The target is small ribosomal subunit protein bS20 from Lysinibacillus sphaericus.

Target sequence: MPNIKSAIKRVKVNEKANIANSQAKSAMRTTVKKAENAVAENAENKQELLQAAFKSLDKAASKGLIHKNAAARKKSRLAKKA

Starting antibody Fv: VH: QVQLQESGPGLVKPSETLSLTCTVSGFFDIYKFYHWVRQAPGKGLEWLGVIFGNVFIRYNTPFTSRLTISVDTSKNQFSLKLSSVTAADTAVYYCARTKKNAIAHWGQGTLVTVSS VL: EIVLTQSPDFQSVTPKEKVTITCRASQSVSRNLHWYQQKPDQSPKLLIKHASTLESGIPSRFSGSGSGTDFTLTINSLEAEDAATYYCQQNDGWPLTFGQGTKLEIK

Folding the sequences together gives this model.
């Protein structure tokens, strides 16, 4: 019976981690989208939103949620349009 | 709380490279916009360029071929190199940083004279 | 490049008077125009951001208005310490540009 309890605990831990990662990716994508919109509209707060987007992209890359090259590519595209 | 301080030679010979460093005290936030601005004696303010996130760099049009702005986060510094200087490059040079979408933090400025 | 033209270039004024400085942009900058004060031998100081927002620590006698191409900095009751050069600056487009400056002197 100990092996069954350990298996249940591992499933719960994996599910919690997957949910947290999905939420973190979603939050990062929202931050990037806000920056994209601010750049497209030339909004007053576009620099602040760019700062948040770059920080969120780098944080996601450091956690392994996205590859470093993907983060660099997105930062480059944002910078080109700014 | 952030403080910026320019440093570098006050005298540069014509045709040489003007090199300045801005040291940022406290936390060097790599997610901020850092600027160089200059002011020739008795003249107005002239924006030179900006760096953000090591990938966003913009230079004022007359300087695109001569100006390089770079960051060294390990030293809490960003730098300016202006090549092929002439007397027209004599100015007070300021480093500055954006606060909430406007340039708000300024160094004290350093005079650089270009003279033989 | 967005050219900012200030008026006047120079003004001699009496304390307690109302002072108005204008800045005209060569194209619309929306509200992305900021005002700086610079006293002799000092760094510029941000006064007004985004046309009309007073920076923290700036006296309420300073105000800004306008959008698009026409902007105004107002000092409601001039004090002696307001003798300085004033610059408008836009960050609507690259390169960032400053106006040529307006020098205020007392008397």
């Amino acid at each position: 019976m100990p092996n069954i309890k350990s298996a249940i605990k591992r499933v719960k831990v994996n599910e919690k981690a997957n949910i947290a990662n999905s939420q973190a990716k979603s939050a990062m994508r929202t931050t990037v989208k806000k920056a994209e919109n601010a750049v497209a509209e030339n909004a007053e707060n576009k620099q602040e939103l760019l700062q948040a987007a770059f920080k969120s992209l780098d944080k996601a890359a450091s956690k392994g949620l996205i590859h470093k090259n993907a983060a660099a590519r997105k930062k480059s595209r944002l910078a080109k349009k700014a | 709380q952030v403080q910026l301080q320019e440093s570098g030679p006050g005298l540069v010979k014509p045709s040489e490279t003007l090199s300045l460093t801005c040291t940022v005290s406290g936390f060097f936030d790599i997610y901020k916009f850092y600027h160089w601005v200059r002011q020739a004696p008795g003249k107005g303010l002239e924006w030179l360029g900006v760096i953000f996130g090591n990938v966003f760099i913009r230079y004022n049009t007359p300087f695109t071929s001569r100006l390089t702005i770079s960051v060294d986060t390990s030293k809490n510094q960003f730098s300016l190199k202006l090549s092929s200087v002439t007397a027209a490059d004599t100015a007070v040079y300021y480093c500055a940083r954006t606060k909430k979408n406007a340039i708000a933090h300024w160094g004290q400025g350093t005079l650089v004279t270009v003279s033989s | 490049e967005i050219v900012l033209t200030q008026s006047p270039d120079f003004q001699s004024v009496t304390p307690k008077e109302k002072v108005t400085i204008t800045c005209r942009a060569s194209q619309s900058v929306s509200r992305n125009l900021h005002w700086y004060q610079q006293k002799p031998d000092q760094s510029p100081k941000l006064l007004i951001k985004h046309a009309s927002t007073l920076e923290s620590g700036i006296p309420s006698r300073f105000s800004g208005s306008g959008s698009g191409t026409d902007f105004t900095l107002t000092i409601n009751s001039l004090e002696a310490e307001d003798a300085a050069t004033y610059y408008c600056q836009q960050n609507d487009g690259w390169p960032l540009t400053f106006g040529q400056g307006t020098k205020l002197e007392i008397k």

All structures and effects on binding here are computed predictions, presumably reasonable but not measured.

The first variant combines Phe52Leu and Phe56Leu in the heavy chain (HC) with Trp94Phe in the light chain (LC). Each chain is numbered sequentially, and residues without a chain label belong to the target. HC Phe52 rests against Leu50, Gln51 and Phe54, HC Phe56 covers Ala79 and Ala82, and LC Trp94 hydrogen-bonds to the Ala82 backbone. Grafting these mutations onto the starting design improves its predicted grip, making this the current lead.

HC Leu52 keeps the same partners, HC Leu56 keeps Ala79, and LC Phe94 lies against Ala82. The backbones of HC Phe33 and HC Lys100 now bond to Gln51. Smaller hydrophobic side chains may let the target's helices settle closer, though no single mutation can take the credit.

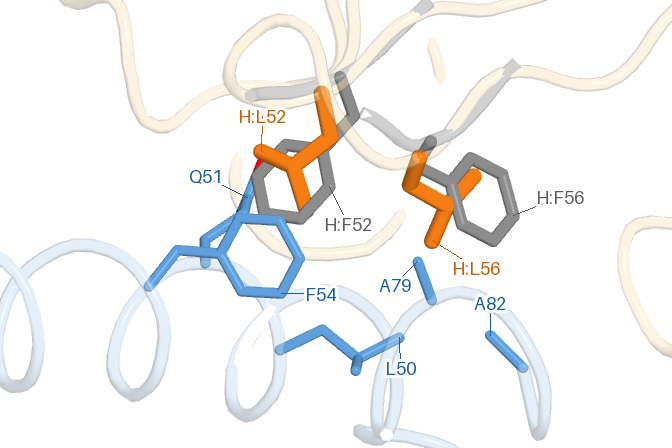
HC Phe52Leu and Phe56Leu, with old side chains gray, new ones orange, and target Leu50, Gln51, Phe54, Ala79 and Ala82 blue. The close-ups each come from a single predicted structure, whose polar contacts are dashed; the discussion ignores those that don't recur across predictions.

HC Asn101Tyr changes a CDR-H3 residue that touches Asn45 and hydrogen-bonds to the Glu48 side chain and the backbone of Gln47 and Glu48. Carrying it, the binder is expected to attach less firmly. The tyrosine only grazes Glu44, Gln47 and Glu48. Backbone groups near the start of a helix often need partners, and a compact amide probably reaches them better than a ring does.

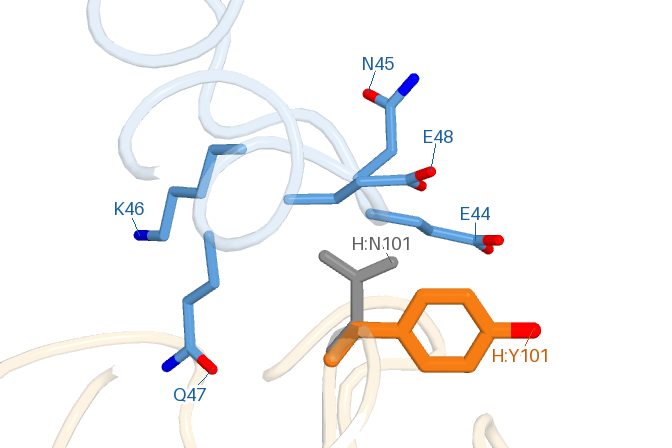
HC Asn101Tyr beside the target stretch from Glu44 to Glu48.

HC Thr98Ser removes a methyl group from a CDR-H3 residue in faint contact with Gln47 and Gln51. This variant's modelled grip is looser than before. Serine makes no lasting contact, and HC Phe33 and HC Val55 lose Leu50 and Phe54, respectively. Threonine's branch may help hold the surrounding loops in shape.

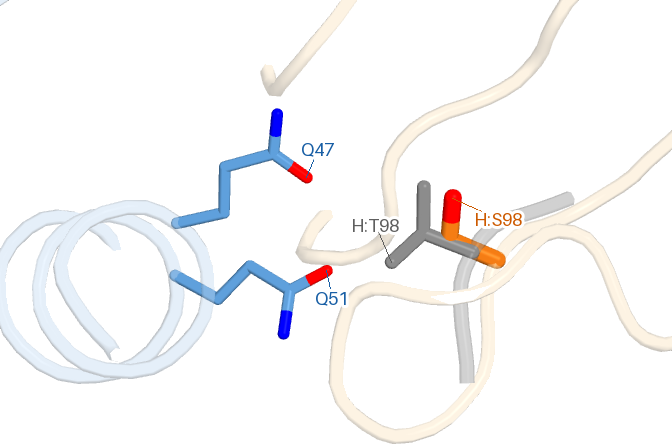
HC Thr98Ser with target Gln47 and Gln51.

HC Lys32Gln, LC Asn32Asp and LC Asp92Lys come together. The original lysine brushes Gln51, the asparagine brushes Asn42 and Glu44, and the aspartate hydrogen-bonds to Asn42 and, through its backbone, Lys46. Adding them to the current lead leaves its predicted grip about the same, and they are not kept. LC Asp32 gains a backbone bond to Glu44 and LC Lys92 retains both partners, but HC Phe33 loses its bond to Gln51. Gains and losses may cancel.

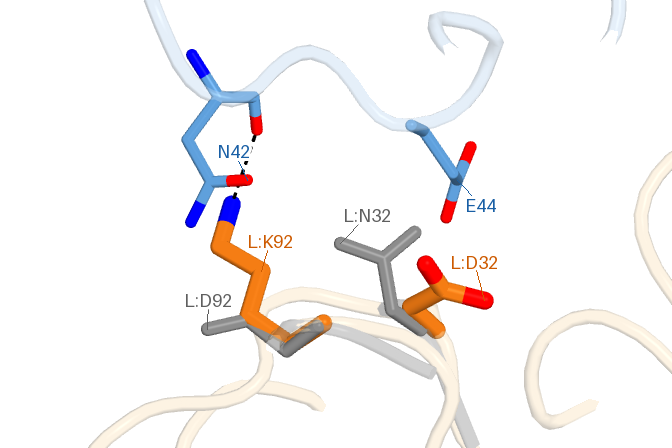
LC Asp92Lys and Asn32Asp with target Asn42 and Glu44.

HC Tyr31Val replaces a CDR-H1 ring that lies across Phe54, Lys55 and Asp58 and hydrogen-bonds to that aspartate. With valine, the binder is predicted to hold less firmly. Contact with Phe54 and Lys55 survives, but Asp58 is lost, suggesting that this site rewards both reach and a hydrogen-bond donor.

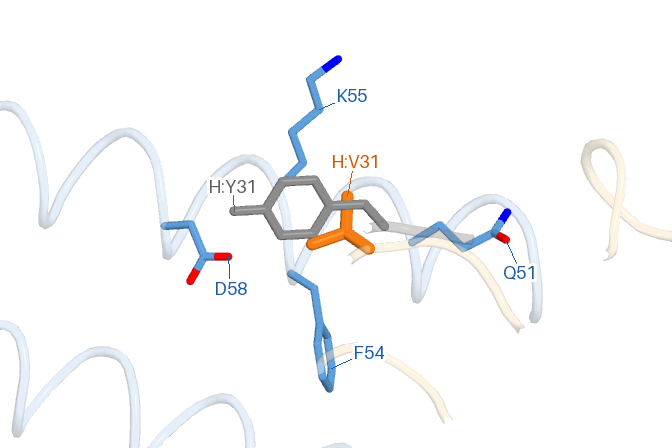
HC Tyr31Val with target Gln51, Phe54, Lys55 and Asp58.

HC Leu52Met and HC Asn101Leu alter the leucine against Leu50, Gln51 and Phe54 and the asparagine bonded to Gln47 and Glu48. The variant's computed grip is looser than the current lead's. Methionine keeps the same partners, whereas HC Leu101 touches Asn45 and Glu48 without hydrogen bonds. Leucine is near asparagine in size, so lost polarity is a likely cause, though the methionine may contribute.

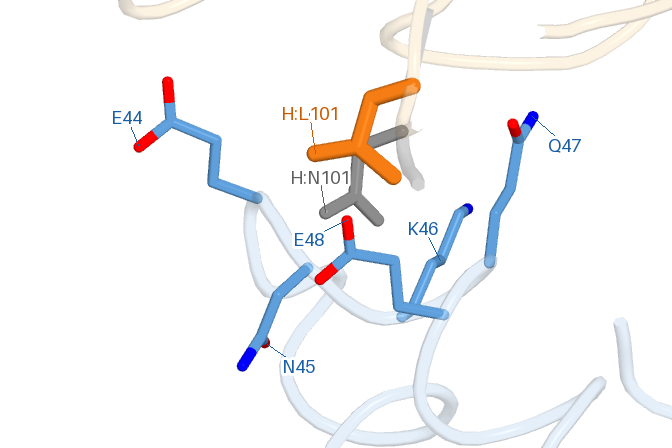
HC Asn101Leu beside target residues Glu44 through Glu48.

HC Gly53Phe and HC Val55Gln both sit in CDR-H2, where the glycine skims Phe54 and the valine leans on Phe54 and Lys75. Grafting the pair onto the current lead greatly loosens its predicted grip. HC Gln55 retains the valine's partners, HC Phe53 scarcely reaches Asp58 and Lys75, and both HC Phe33 and HC Leu52 lose Leu50. A bulky ring in place of flexible glycine could distort the loop, but its effect cannot be separated from the glutamine's.

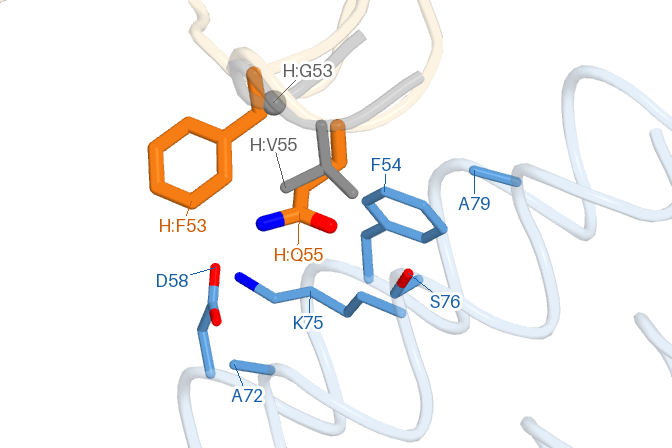
HC Gly53Phe and Val55Gln with target residues including Phe54, Asp58 and Lys75.

LC Asp92Tyr changes the CDR-L3 residue whose side chain bonds to Asn42 and whose backbone bonds to Asn42 and Lys46. Carrying it, the binder is expected to attach slightly more firmly, and it becomes the current lead. Of those bonds, tyrosine keeps only the backbone one to Asn42, but it also rests against that residue, while LC Asn32 settles against Glu44. The added surface contact may just outweigh the lost bonds.

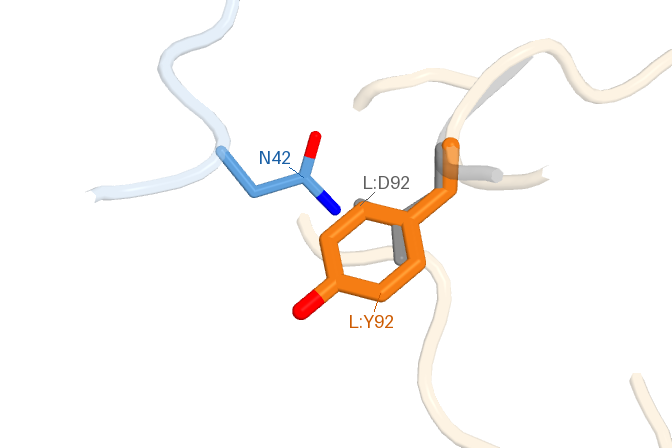
LC Asp92Tyr with target Asn42.

LC Asn91Asp and LC Phe94Trp alter residues in marginal contact with Gln47 and Ala82, respectively. This variant's modelled grip is slightly tighter, so both mutations join the current lead. LC Asp91 hydrogen-bonds to Gln47, and the restored LC Trp94 bonds to the Ala82 backbone, using a ring NH that phenylalanine lacks. HC Thr98 also gains a bond to Gln51. Better polar pairing plausibly helps, though either mutation could be responsible.

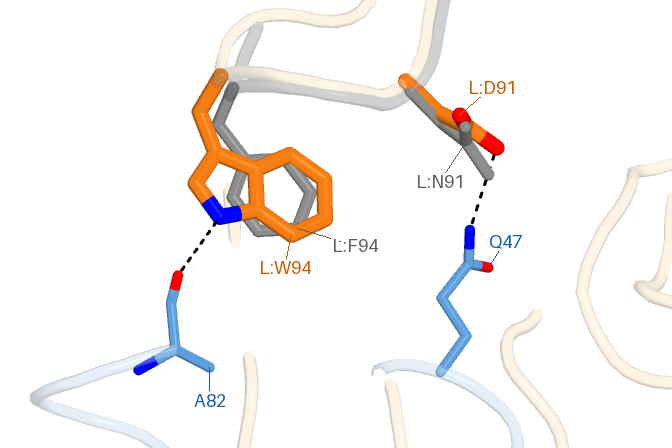
LC Asn91Asp and Phe94Trp with target Gln47 and Ala82.

HC Phe28Leu, HC Lys32Tyr and HC Thr98Asp change, in order, a residue with no stable target contact, one that grazes Gln51 and one that hydrogen-bonds to it. Introducing them leaves the predicted grip essentially unchanged, and the current lead stands. Each new residue behaves much like the old one, including HC Asp98, which keeps the Gln51 bond. Threonine is apparently not the only workable choice there.

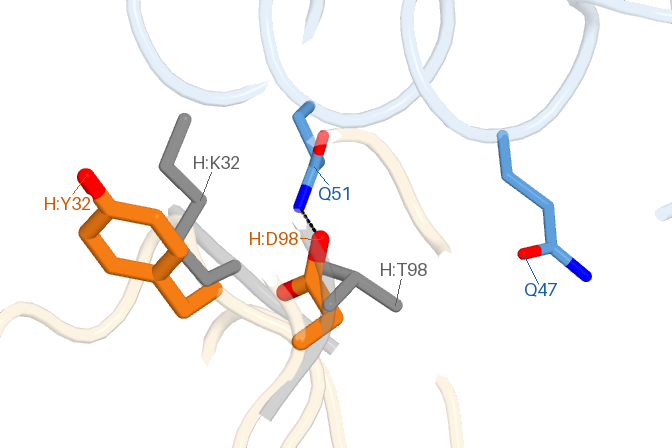
HC Thr98Asp and Lys32Tyr with target Gln47 and Gln51.

HC Leu56Tyr puts a ring where leucine touches Ala79. With it, the binder is predicted to attach less firmly. Tyrosine reaches Phe54, Ala79 and Ala82 and bonds to the Ala82 backbone, yet neighbouring HC Val55 loses Phe54 and Lys75. A residue can gain contacts while the design suffers, here perhaps because its bulk displaces the loop.

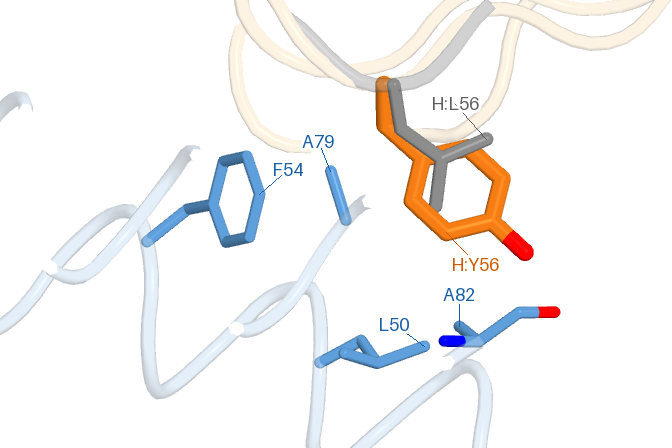
HC Leu56Tyr with target Leu50, Phe54, Ala79 and Ala82.

HC Arg58Asp and HC Asn101Lys replace the arginine bonded to the Ala79 backbone and the asparagine bonded to Gln47 and Glu48. The variant's computed grip is far looser than before. HC Asp58 has no stable partner, and HC Lys101 bonds only to the Glu44 backbone. Aspartate cannot donate a hydrogen bond as arginine does, and lysine seems a poor substitute for the amide despite the nearby glutamates. Losing both anchors probably explains the size of the drop.

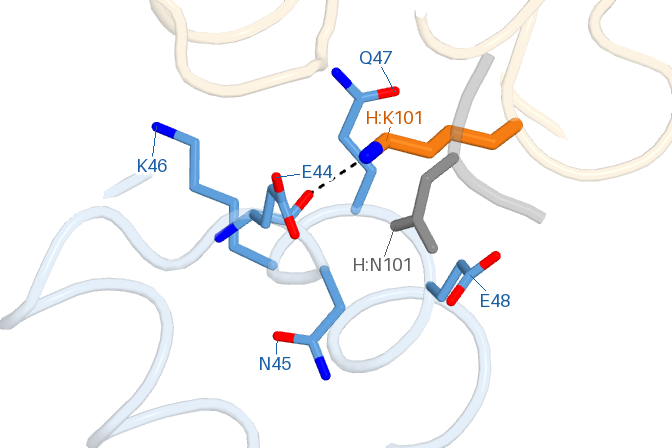
HC Asn101Lys with the target segment from Glu44 to Glu48.

HC Tyr31Trp, HC Lys100Tyr and HC Asn101Tyr change the ring over Phe54, Lys55 and Asp58, the lysine contacting Glu48 and Gln51, and the asparagine bonded to Gln47 and Glu48. Grafting them onto the current lead loosens its predicted grip sharply. HC Trp31 preserves the tyrosine's contacts and HC Tyr100 keeps a backbone bond to Gln51, but HC Tyr101 makes no hydrogen bonds. LC Arg31 also loses its salt bridge to Glu44. HC Asn101Tyr, unfavorable on its own, likely accounts for part of the loss.

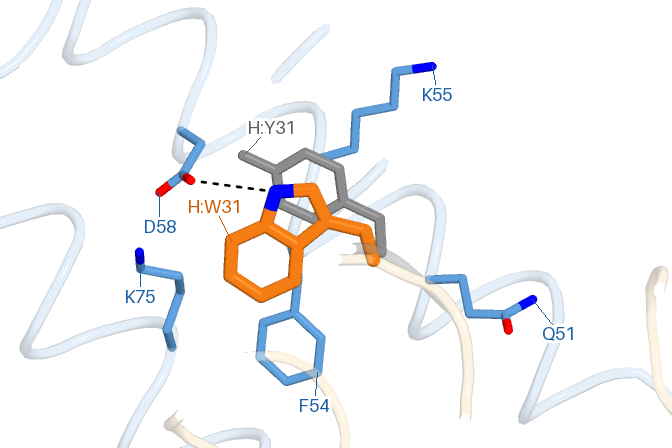
HC Tyr31Trp with target residues including Phe54, Lys55 and Asp58.

LC Arg31Tyr and LC Asp91Asn replace the salt-bridge partner of Glu44 and a hydrogen-bond partner of Gln47. Carrying both, the binder is expected to attach about as firmly, and neither is kept. The new side chains make only glancing contact, while HC Thr98 switches from Gln51 to Gln47 and HC Lys100 gains a backbone bond with Glu48. The lost interactions may be worth little, or this rearrangement may compensate.

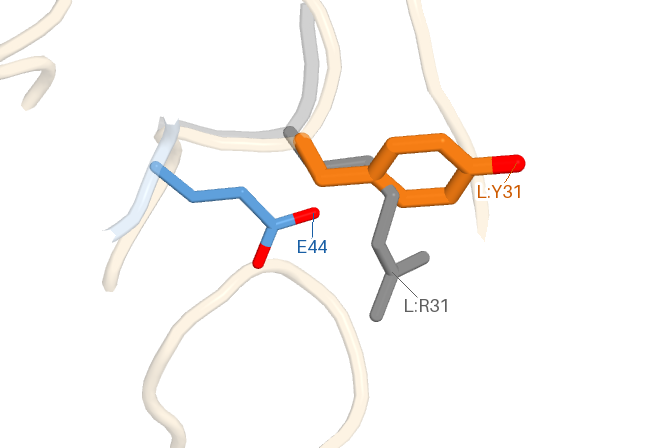
LC Arg31Tyr with target Glu44.

HC Tyr31His, HC Leu56Phe and LC Trp94Phe alter the ring bonded to Asp58, the leucine on Ala79 and the tryptophan bonded to Ala82. This variant's modelled grip is slightly looser. Histidine keeps the tyrosine's contacts and HC Phe56 adds Ala82, but LC Phe94 has no lasting contact. HC Val55 again loses Phe54 and Lys75, as it did beside HC Tyr56. Either the neighbouring ring or the missing tryptophan bond could explain the small cost.

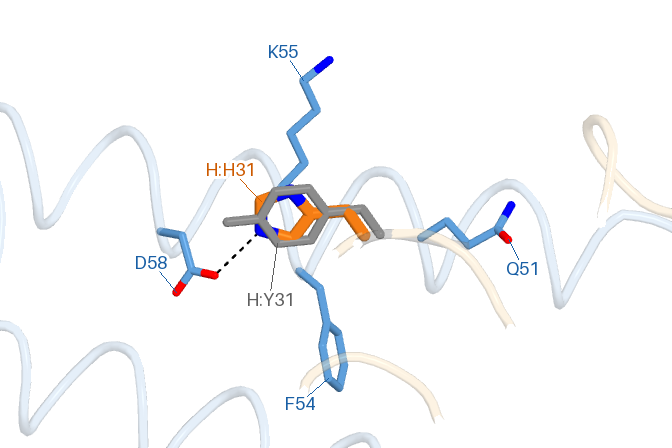
HC Tyr31His with target Gln51, Phe54, Lys55 and Asp58.

LC Tyr92Leu replaces the residue that rests on Asn42 and bonds to it through the backbone. Placing it in the current lead leaves the predicted grip about the same, so tyrosine stays. Leucine loses the bond but still lies against Asn42, suggesting that covering this residue does not require a ring.

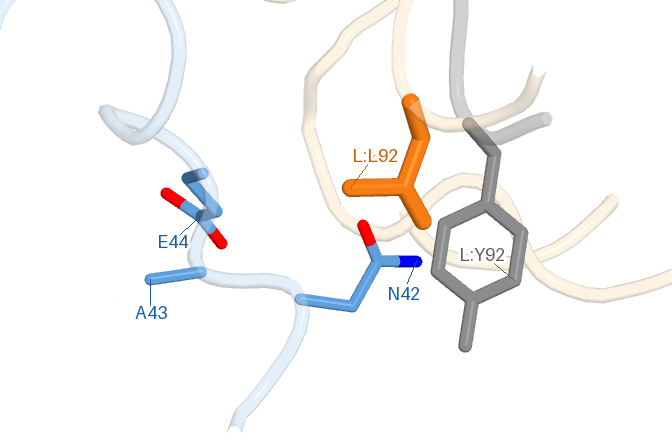
LC Tyr92Leu with target Asn42, Ala43 and Glu44.

HC Thr98Ser, LC Gly93Lys and LC Trp94Tyr change the threonine bonded to Gln51, a glycine with no regular target partner and the tryptophan bonded to Ala82. With these, the binder is predicted to hold less firmly. Serine merely brushes Gln47, lysine finds no partner, and tyrosine touches Ala82 without bonding. The serine was unfavorable alone in an earlier lead and is a reasonable suspect, though the LC mutations may add to the cost.

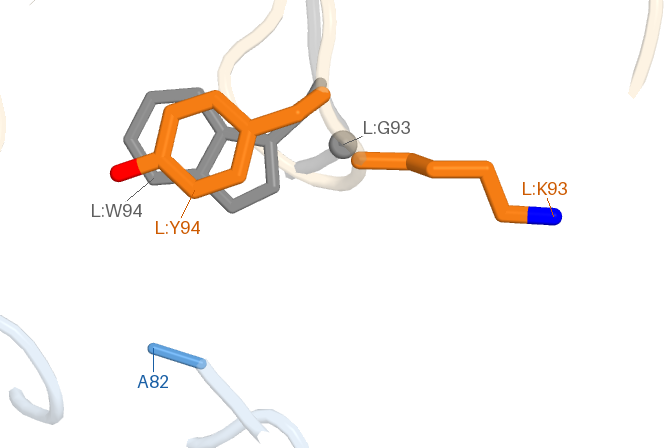
LC Trp94Tyr and Gly93Lys with target Ala82.

HC Phe28Leu and HC Lys99Asp alter CDR-H1 and CDR-H3 residues that make no sustained contact with the target. The variant's computed grip is neither clearly tighter nor looser, and the current lead is retained. Neither replacement engages the target, which may be why even a charge reversal is tolerated.

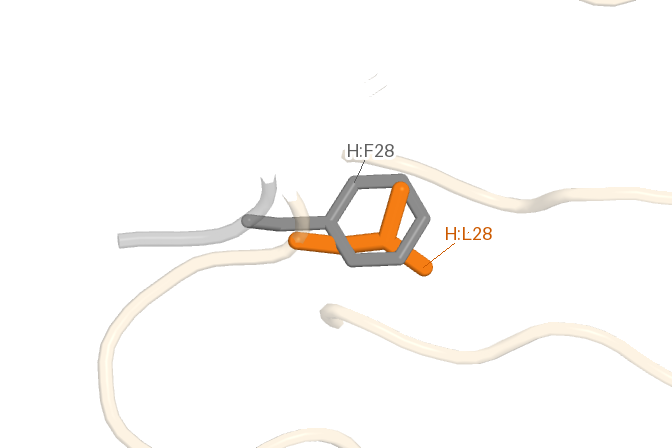
HC Phe28Leu, with no target residue near enough to draw.

The best design overall carries HC Phe52Leu, HC Phe56Leu, LC Asn91Asp and LC Asp92Tyr, with LC Trp94 back as it began. It is predicted to bind far better than the starting design, and its interface is modelled with confidence.

Final sequence: VH: QVQLQESGPGLVKPSETLSLTCTVSGFFDIYKFYHWVRQAPGKGLEWLGVILGNVLIRYNTPFTSRLTISVDTSKNQFSLKLSSVTAADTAVYYCARTKKNAIAHWGQGTLVTVSS VL: EIVLTQSPDFQSVTPKEKVTITCRASQSVSRNLHWYQQKPDQSPKLLIKHASTLESGIPSRFSGSGSGTDFTLTINSLEAEDAATYYCQQDYGWPLTFGQGTKLEIK

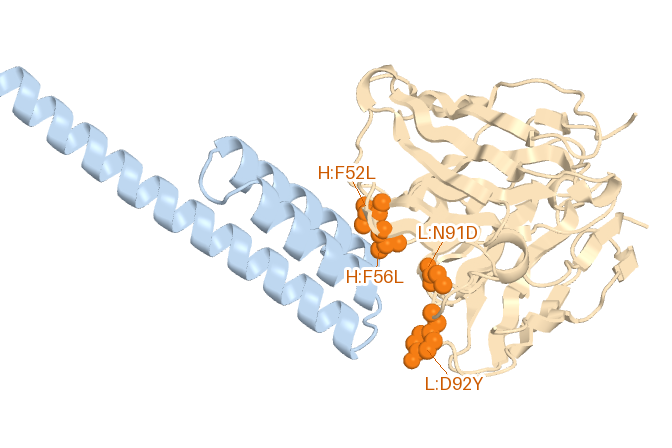
The final complex, with the target pale blue, the binder pale orange and side chains that differ from the start as orange spheres.

The predictions favor moderately sized hydrophobic side chains against the target's helical patch of Leu50, Phe54, Lys75 and Ala79. HC Leu52, HC Val55 and HC Leu56 supply them, with HC Phe33 alongside on Gln47, Leu50 and Gln51. At HC 31 they favor a ring that spans Phe54 and Lys55 and donates a hydrogen bond to Asp58. The most consistent polar preference is the small amide of HC Asn101 at Gln47 and Glu48, since every variant replacing it has weaker predicted binding.

Around this core, the favored design bonds HC Thr98 to Gln51, HC Arg58 to the Ala79 backbone and LC Trp94 to the Ala82 backbone. Tyrosine or leucine at LC 92 can cover Asn42, while the charges of LC Arg31 and LC Asp91 appear dispensable when changed together. The predictions argue against aromatic rings at HC 56, valine at HC 31, serine at HC 98, and tyrosine, leucine or lysine at HC 101. Bulk at HC 53, glutamine at HC 55 and an acid at HC 58 also look risky, although each appears only alongside another mutation.